Tuning a minibinder against a DUF1805 protein

The starting design is a helical minibinder of 82 residues, modelled with its second and third helices lying against a DUF1805 domain-containing protein from Anaeramoeba flamelloides. Nothing here has been tested at the bench: the structures and all changes in binding come from computation.

Target sequence: MSIKKYVYEKIDLKLPLLIIKAKNGLLGCGYLNIETFNKTGESCAIVSGVSTHESMFEALVKFVSKAAQEKGVEKGMTGLEALELMNL

Starting binder: GDDDDLTVDAIFSSGKASAKQVRNLRRPLAWYREEVREVRDSGSPDADAEIADLKASFRRVVQRNGKRYGNEELAARVLALA

Co-folded model of the target and the binder:
Amino acid sequence: MSIKKYVYEKIDLKLPLLIIKAKNGLLGCGYLNIETFNKTGESCAIVSGVSTHESMFEALVKFVSKAAQEKGVEKGMTGLEALELMNL
Amino acid sequence: GDDDDLTVDAIFSSGKASAKQVRNLRRPLAWYREEVREVRDSGSPDADAEIADLKASFRRVVQRNGKRYGNEELAARVLALA
């Protein structure tokens, strides 16, 4: 199911590179490195073990950037919960 | 452990919790237990600090989900398991 307020990006590699963008941050897959986003100051949460954007909504956050943490994003919450916080 | 699994099943089988409440409180517990196991198995010299950080995140997620999905009593019981 696609939620219309988010922007979806996919690059077809051996495993798909998946990003869902919210108003003030992004949810990314395991290809991304959280420390890159700490350097840029962006709000980012990373989930792993995902093969579709839909699966990212229920996947649990493994890494959280500093800016995302300031918005209340936590490891162990669902990707959808993280997106909601980053879309405020 | 084996007694932990029976205790977890008992907490979530009360019949008063909705499927959504159960899913969103049981899943962070399962996640937390697996993350702790991985840290301990890694042999990290910082394992205690890493586990404390995981526990803090787990507790905040469970508290948030108890409020969000309307079952703070079940959330409190889940927190008592960790």

On helix 2, the binder's R27 holds the target's E58 and leans against L60, W31 lies across target L60, K75 and G76, and E35 pairs with target K62. On helix 3, D53 pairs with target K75, S57 and R60 meet target E74, and V61 covers target E74, G76 and M77. Further along, binder R68 and Y69 reach the target's E84 and E81, respectively.

Each candidate carries one or more swaps in the binder and is compared with the parent sequence, the best design up to that point.

The first candidate, N65A, underperforms in silico. The asparagine on helix 3 only grazes the target's E81, yet with alanine there the model cannot place the binder reliably. So light a contact hardly explains the result, and N65 stays.

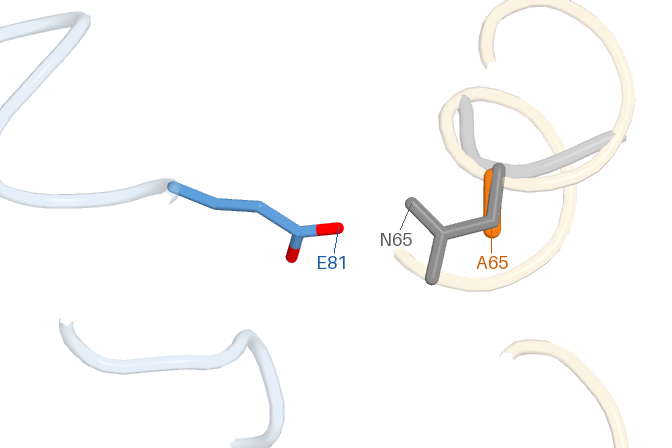
N65A near target E81, overlaid on the parent's pose, with the old side chain gray, the new one orange and target residues blue. These views use one predicted model apiece and draw its polar contacts as dashes; a bond that most other predictions lack is treated as absent in the text.

With R68Y, predicted affinity is lower. The arginine on helix 3 forms a salt bridge with target E84, while the tyrosine version has no dependable docking. A neutral ring probably cannot stand in for a positive charge beside this acidic target helix.

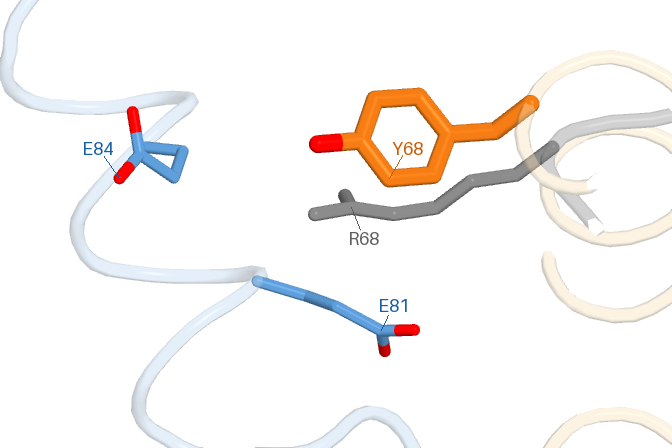
R68Y beside target E81 and E84.

W31F outperforms the parent sequence in silico. Phenylalanine keeps the tryptophan's contacts with target L60, K75 and G76 and also reaches K62, while binder R23 gains a salt bridge to target E58. The smaller ring may settle more easily against the leucine and the greasy stems of the lysines. W31F is carried forward.

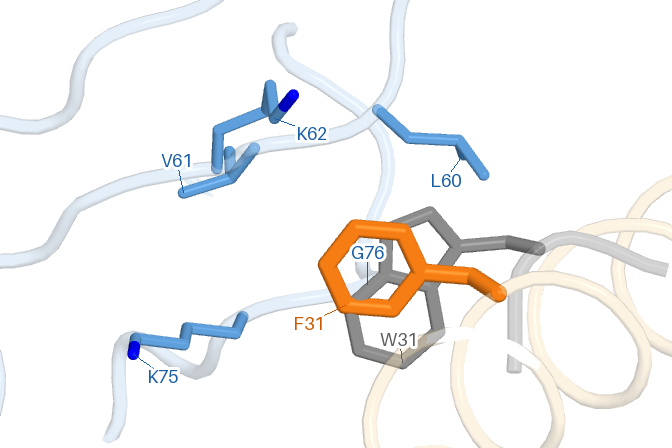
W31F among target L60, V61, K62, K75 and G76.

F31T, at the same position, is far inferior by the score. The ring's contacts with target L60, K62, K75 and G76 give way to an uncertain binding mode. Threonine is short and partly polar, and probably leaves much of this patch uncovered.

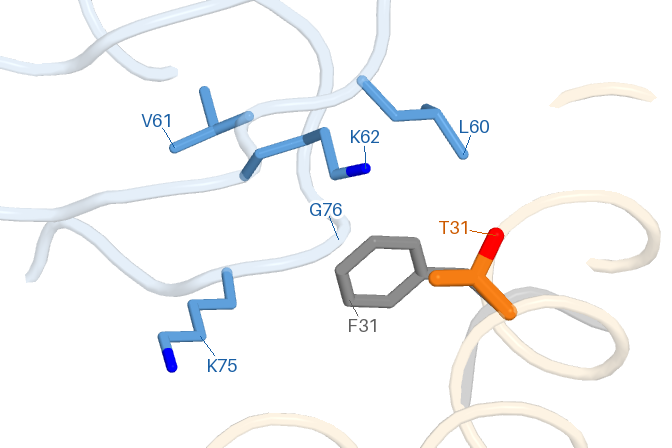
F31T, overlaid on the parent's pose, with target L60, V61, K62, K75 and G76.

Predicted affinity is lower for R27W. The arginine donates a hydrogen bond to the backbone of target E58 and rests against L60, whereas tryptophan loses that bond and only brushes L60. New contacts from binder R23 to target E58 and from F31 to target V61 apparently do not compensate. The site seems to suit a long, flexible hydrogen bond donor.

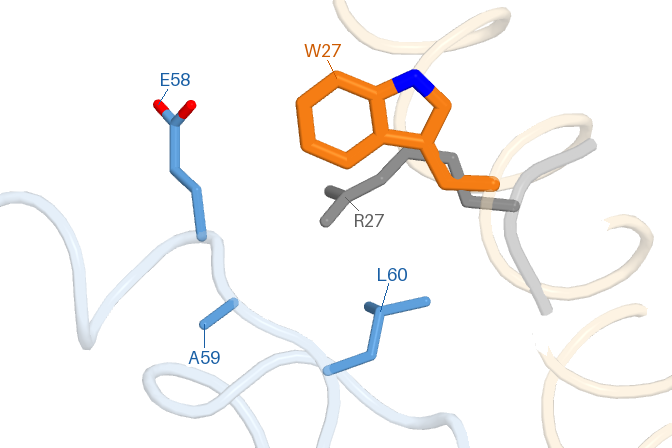
R27W beside target E58, A59 and L60.

G1N comes out about level by the score. Neither residue at the binder's N-terminus makes lasting contact with the target, and the parent sequence is retained.

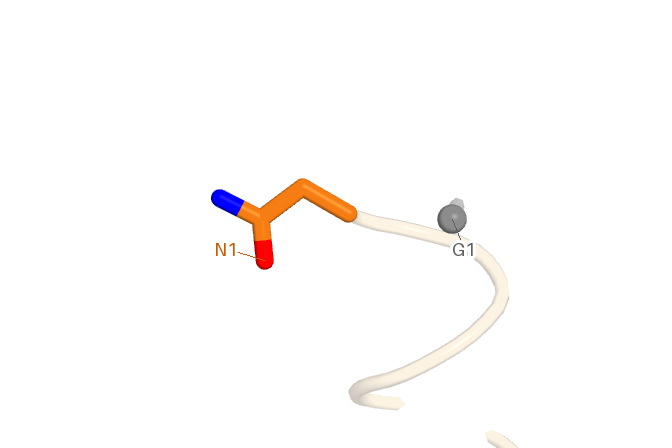
G1N, with no target residue close enough to draw.

R64A underperforms badly in silico. This helix 3 arginine lies against target L85, and with alanine the model finds no convincing placement. The long side chain may supply both nonpolar contact and a useful charge near the target's glutamates, and a methyl group offers little of either.

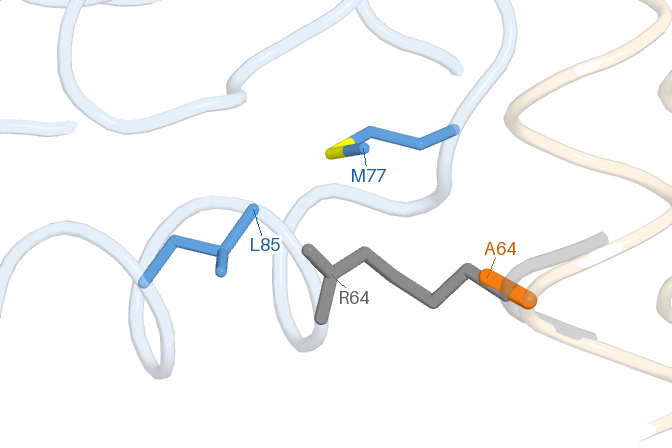
R64A near target M77 and L85.

V22T is superior by the score. Position 22, on helix 2, stays clear of the target with either side chain, although binder Y69 now shows the hydrogen bond to target E81 seen in the starting design. Trading a methyl for a hydroxyl may subtly alter how the helices sit, but the contacts give no direct explanation. The parent sequence now carries W31F/V22T.

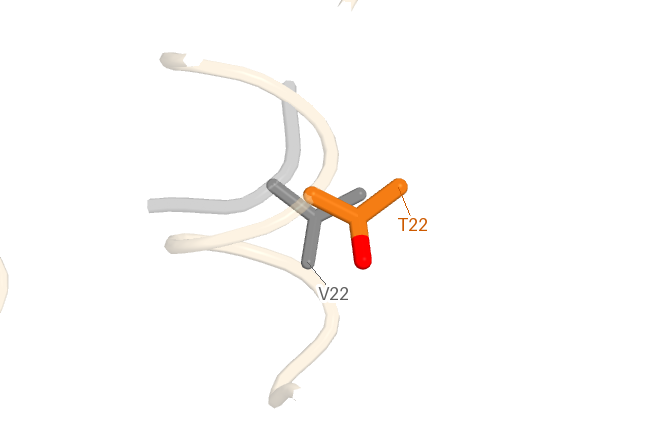
V22T, with no target residue in drawing range.

A10R leaves predicted affinity essentially unchanged. This helix 1 position does not engage the target as either alanine or arginine, so the new charge has no partner there. The candidate is set aside.

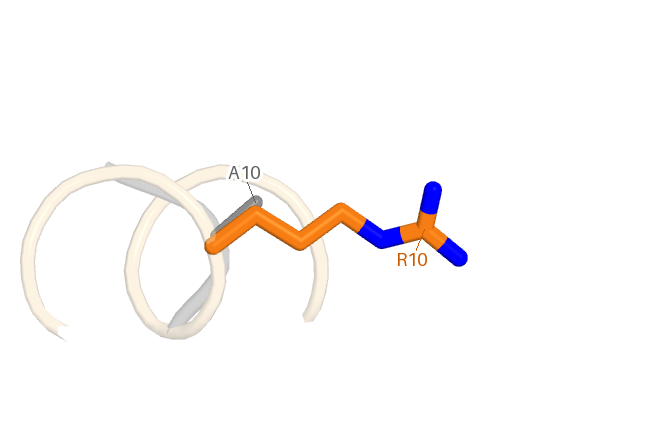
A10R, with no target residue near enough to show.

For F31M/R60P, predicted affinity is much lower. In the parent sequence, F31 covers target L60, K75 and G76, and R60 both lies along target E74 and forms a salt bridge with it. The candidate has no trustworthy docking. Methionine lacks the flat ring, and proline removes a charge and tends to disrupt a helix, so either swap could be responsible.

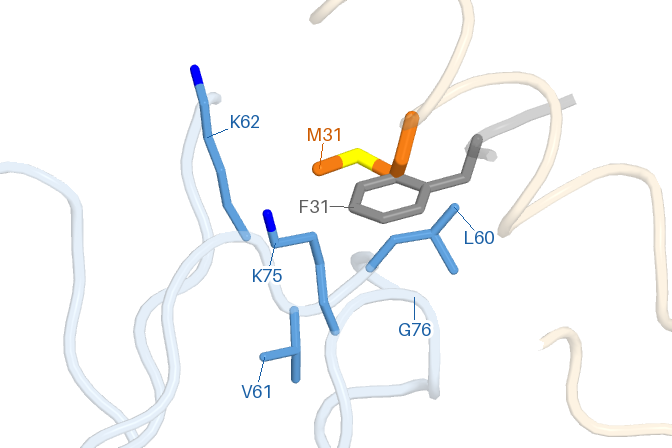
F31M among target L60, V61, K62, K75 and G76.

F31W, which restores the original tryptophan, is far inferior by the score. Both rings touch target L60, K75 and G76, so the contacts do not account for the size of the gap. Still, phenylalanine has now come out ahead in both directions, which suggests that the larger ring fits less comfortably.

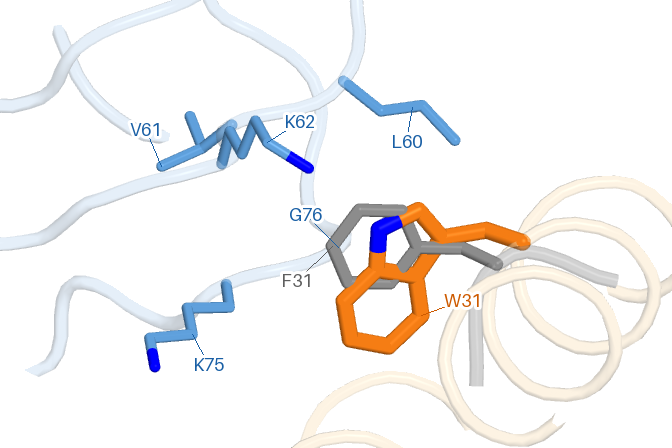
F31W against target L60, V61, K62, K75 and G76.

F31E/R68Y underperforms by a wide margin in silico. It gives up the ring over target L60, K75 and G76, along with the salt bridges R68 now makes to target E81 and E84, and the model cannot settle on a complex. R68Y was already unfavorable alone, and a carboxylate probably suits the leucine poorly despite the lysines nearby. Their shares of the loss cannot be separated.

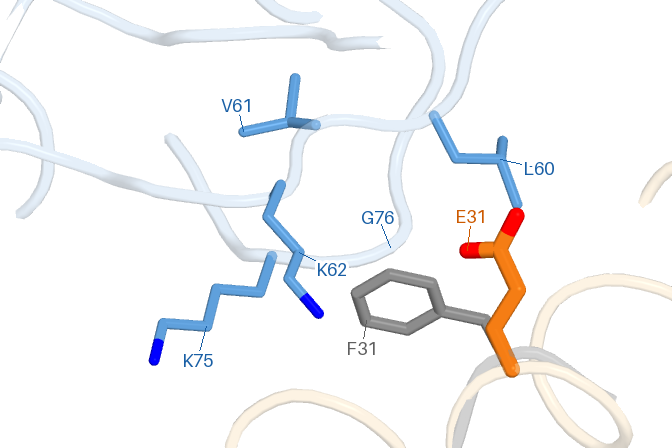
F31E, overlaid on the parent's pose, with target L60, V61, K62, K75 and G76.

R64W is inferior by the score. In this parent sequence the arginine only skims target E81, E84 and L85, while tryptophan presses against M77, E81 and L85. However, binder R68 loses its salt bridge to E81. Taken with the alanine result, this suggests that position 64 benefits from arginine's charge or flexibility, and that bulk alone is not enough.

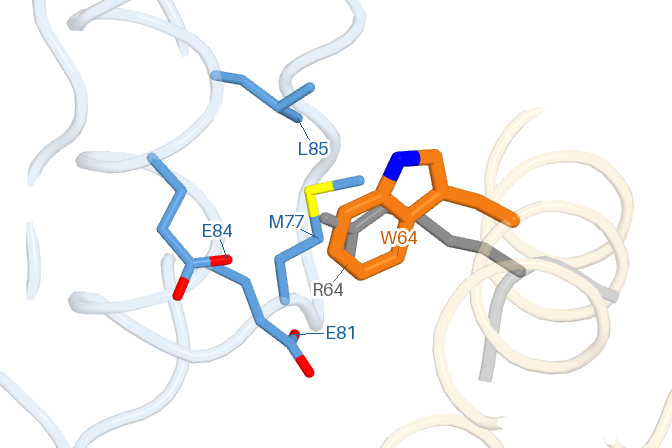
R64W beside target M77, E81, E84 and L85.

Predicted affinity is also lower with N65A/R68K. Alanine gives up the asparagine's slight touch on target E81, and lysine keeps the salt bridge to E84 but not to E81. Binder Y69 loses its hydrogen bond to E81 as well. Arginine's broad charged tip may span the glutamates better, but N65A was unfavorable alone, so lysine cannot be singled out.

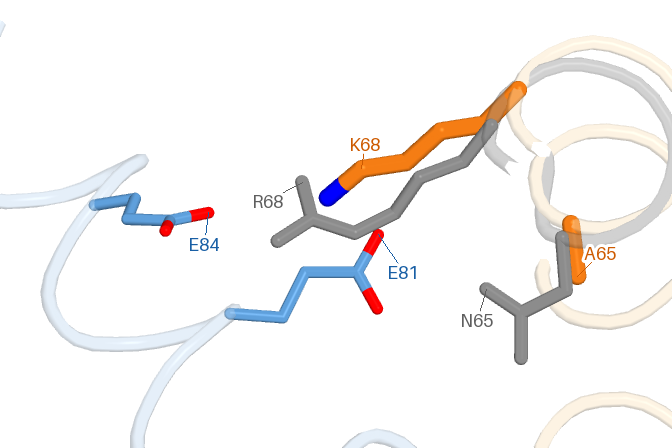
N65A/R68K near target E81 and E84.

L79I performs much like the parent sequence in silico. The swap trades one hydrophobic side chain for its isomer on helix 4, where neither stays in touch with the target. It is not kept.

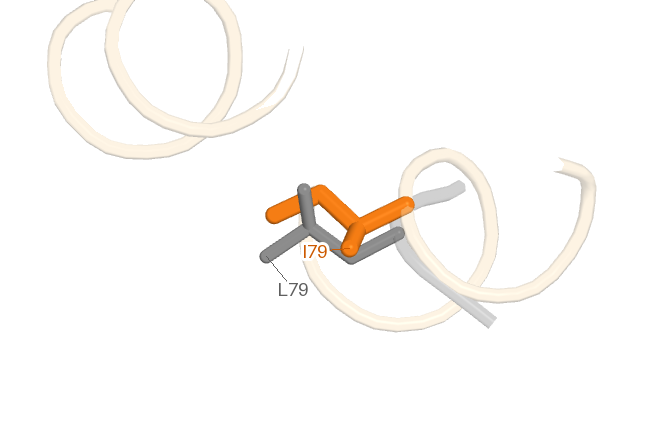
L79I, with no target residue close enough to appear.

E35W/R60Y has much lower predicted affinity. It removes the salt bridges from binder E35 to target K62 and from binder R60 to target E74, and the resulting placement is unreliable. Neutral aromatics probably make poor partners for these charges, though neither swap is tested alone.

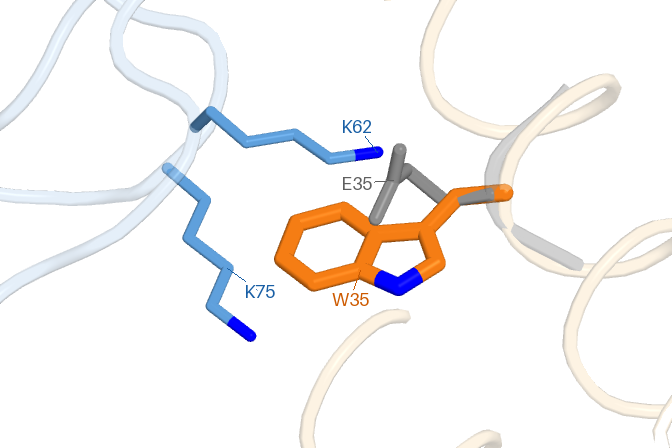
E35W, overlaid on the parent's pose, near target K62 and K75.

A10R/A56G outperforms the parent sequence in silico and is kept. Neither position holds a contact with the target before or after, but binder S57, next to the new glycine on helix 3, now nestles against target E74. Since A10R alone made little difference, the gain probably comes from A56G or from the pair together. Glycine may allow a small local adjustment of the helix.

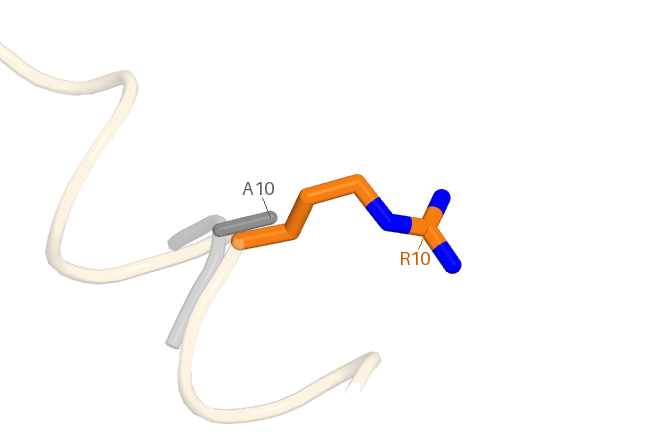
A10R, with no target residue within drawing distance.

That candidate is the best overall. It carries A10R/V22T/W31F/A56G, is far superior to the starting design by the score, and has a confidently modelled interface. Of its swaps, only W31F touches the target directly.

Final binder: GDDDDLTVDRIFSSGKASAKQTRNLRRPLAFYREEVREVRDSGSPDADAEIADLKGSFRRVVQRNGKRYGNEELAARVLALA

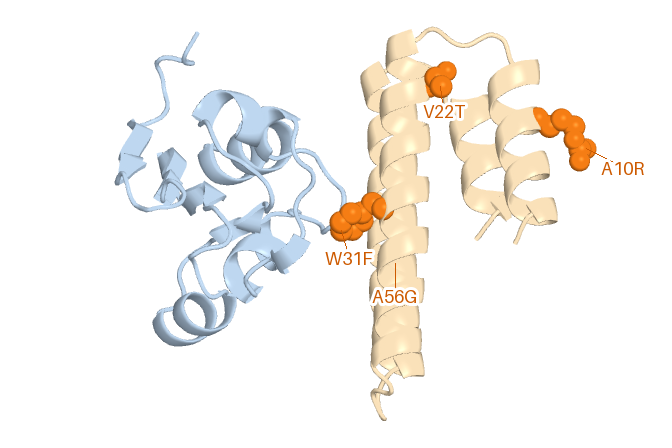
The final complex, with the target pale blue, the binder pale orange and the side chains that differ from the start as orange spheres.

Against this target, the predictions favor a compact nonpolar center ringed by complementary charges. Binder position 31 does best as phenylalanine, covering target L60, V61, K62, K75 and G76, while binder V61 lies over target E74, G76 and M77. Around them, arginines at 23 and 27 pair with target E58, and glutamates at 35 and 38 with target K62. Binder S57 and R60 hold target E74, R68 spans target E81 and E84, and Y69 hydrogen bonds to E81. Binder R64 and N65 are worth keeping despite their light contacts.

The predictions disfavor tryptophan or a small polar residue at 31, aromatics in place of the arginines at 27, 64 and 68, and alanine at 64 or 65. Removing the charges at 35 and 60 also looks risky, though that evidence comes only from combined swaps. Away from the interface, most changes matter little, but the model prefers threonine at 22, and glycine at 56 together with arginine at 10.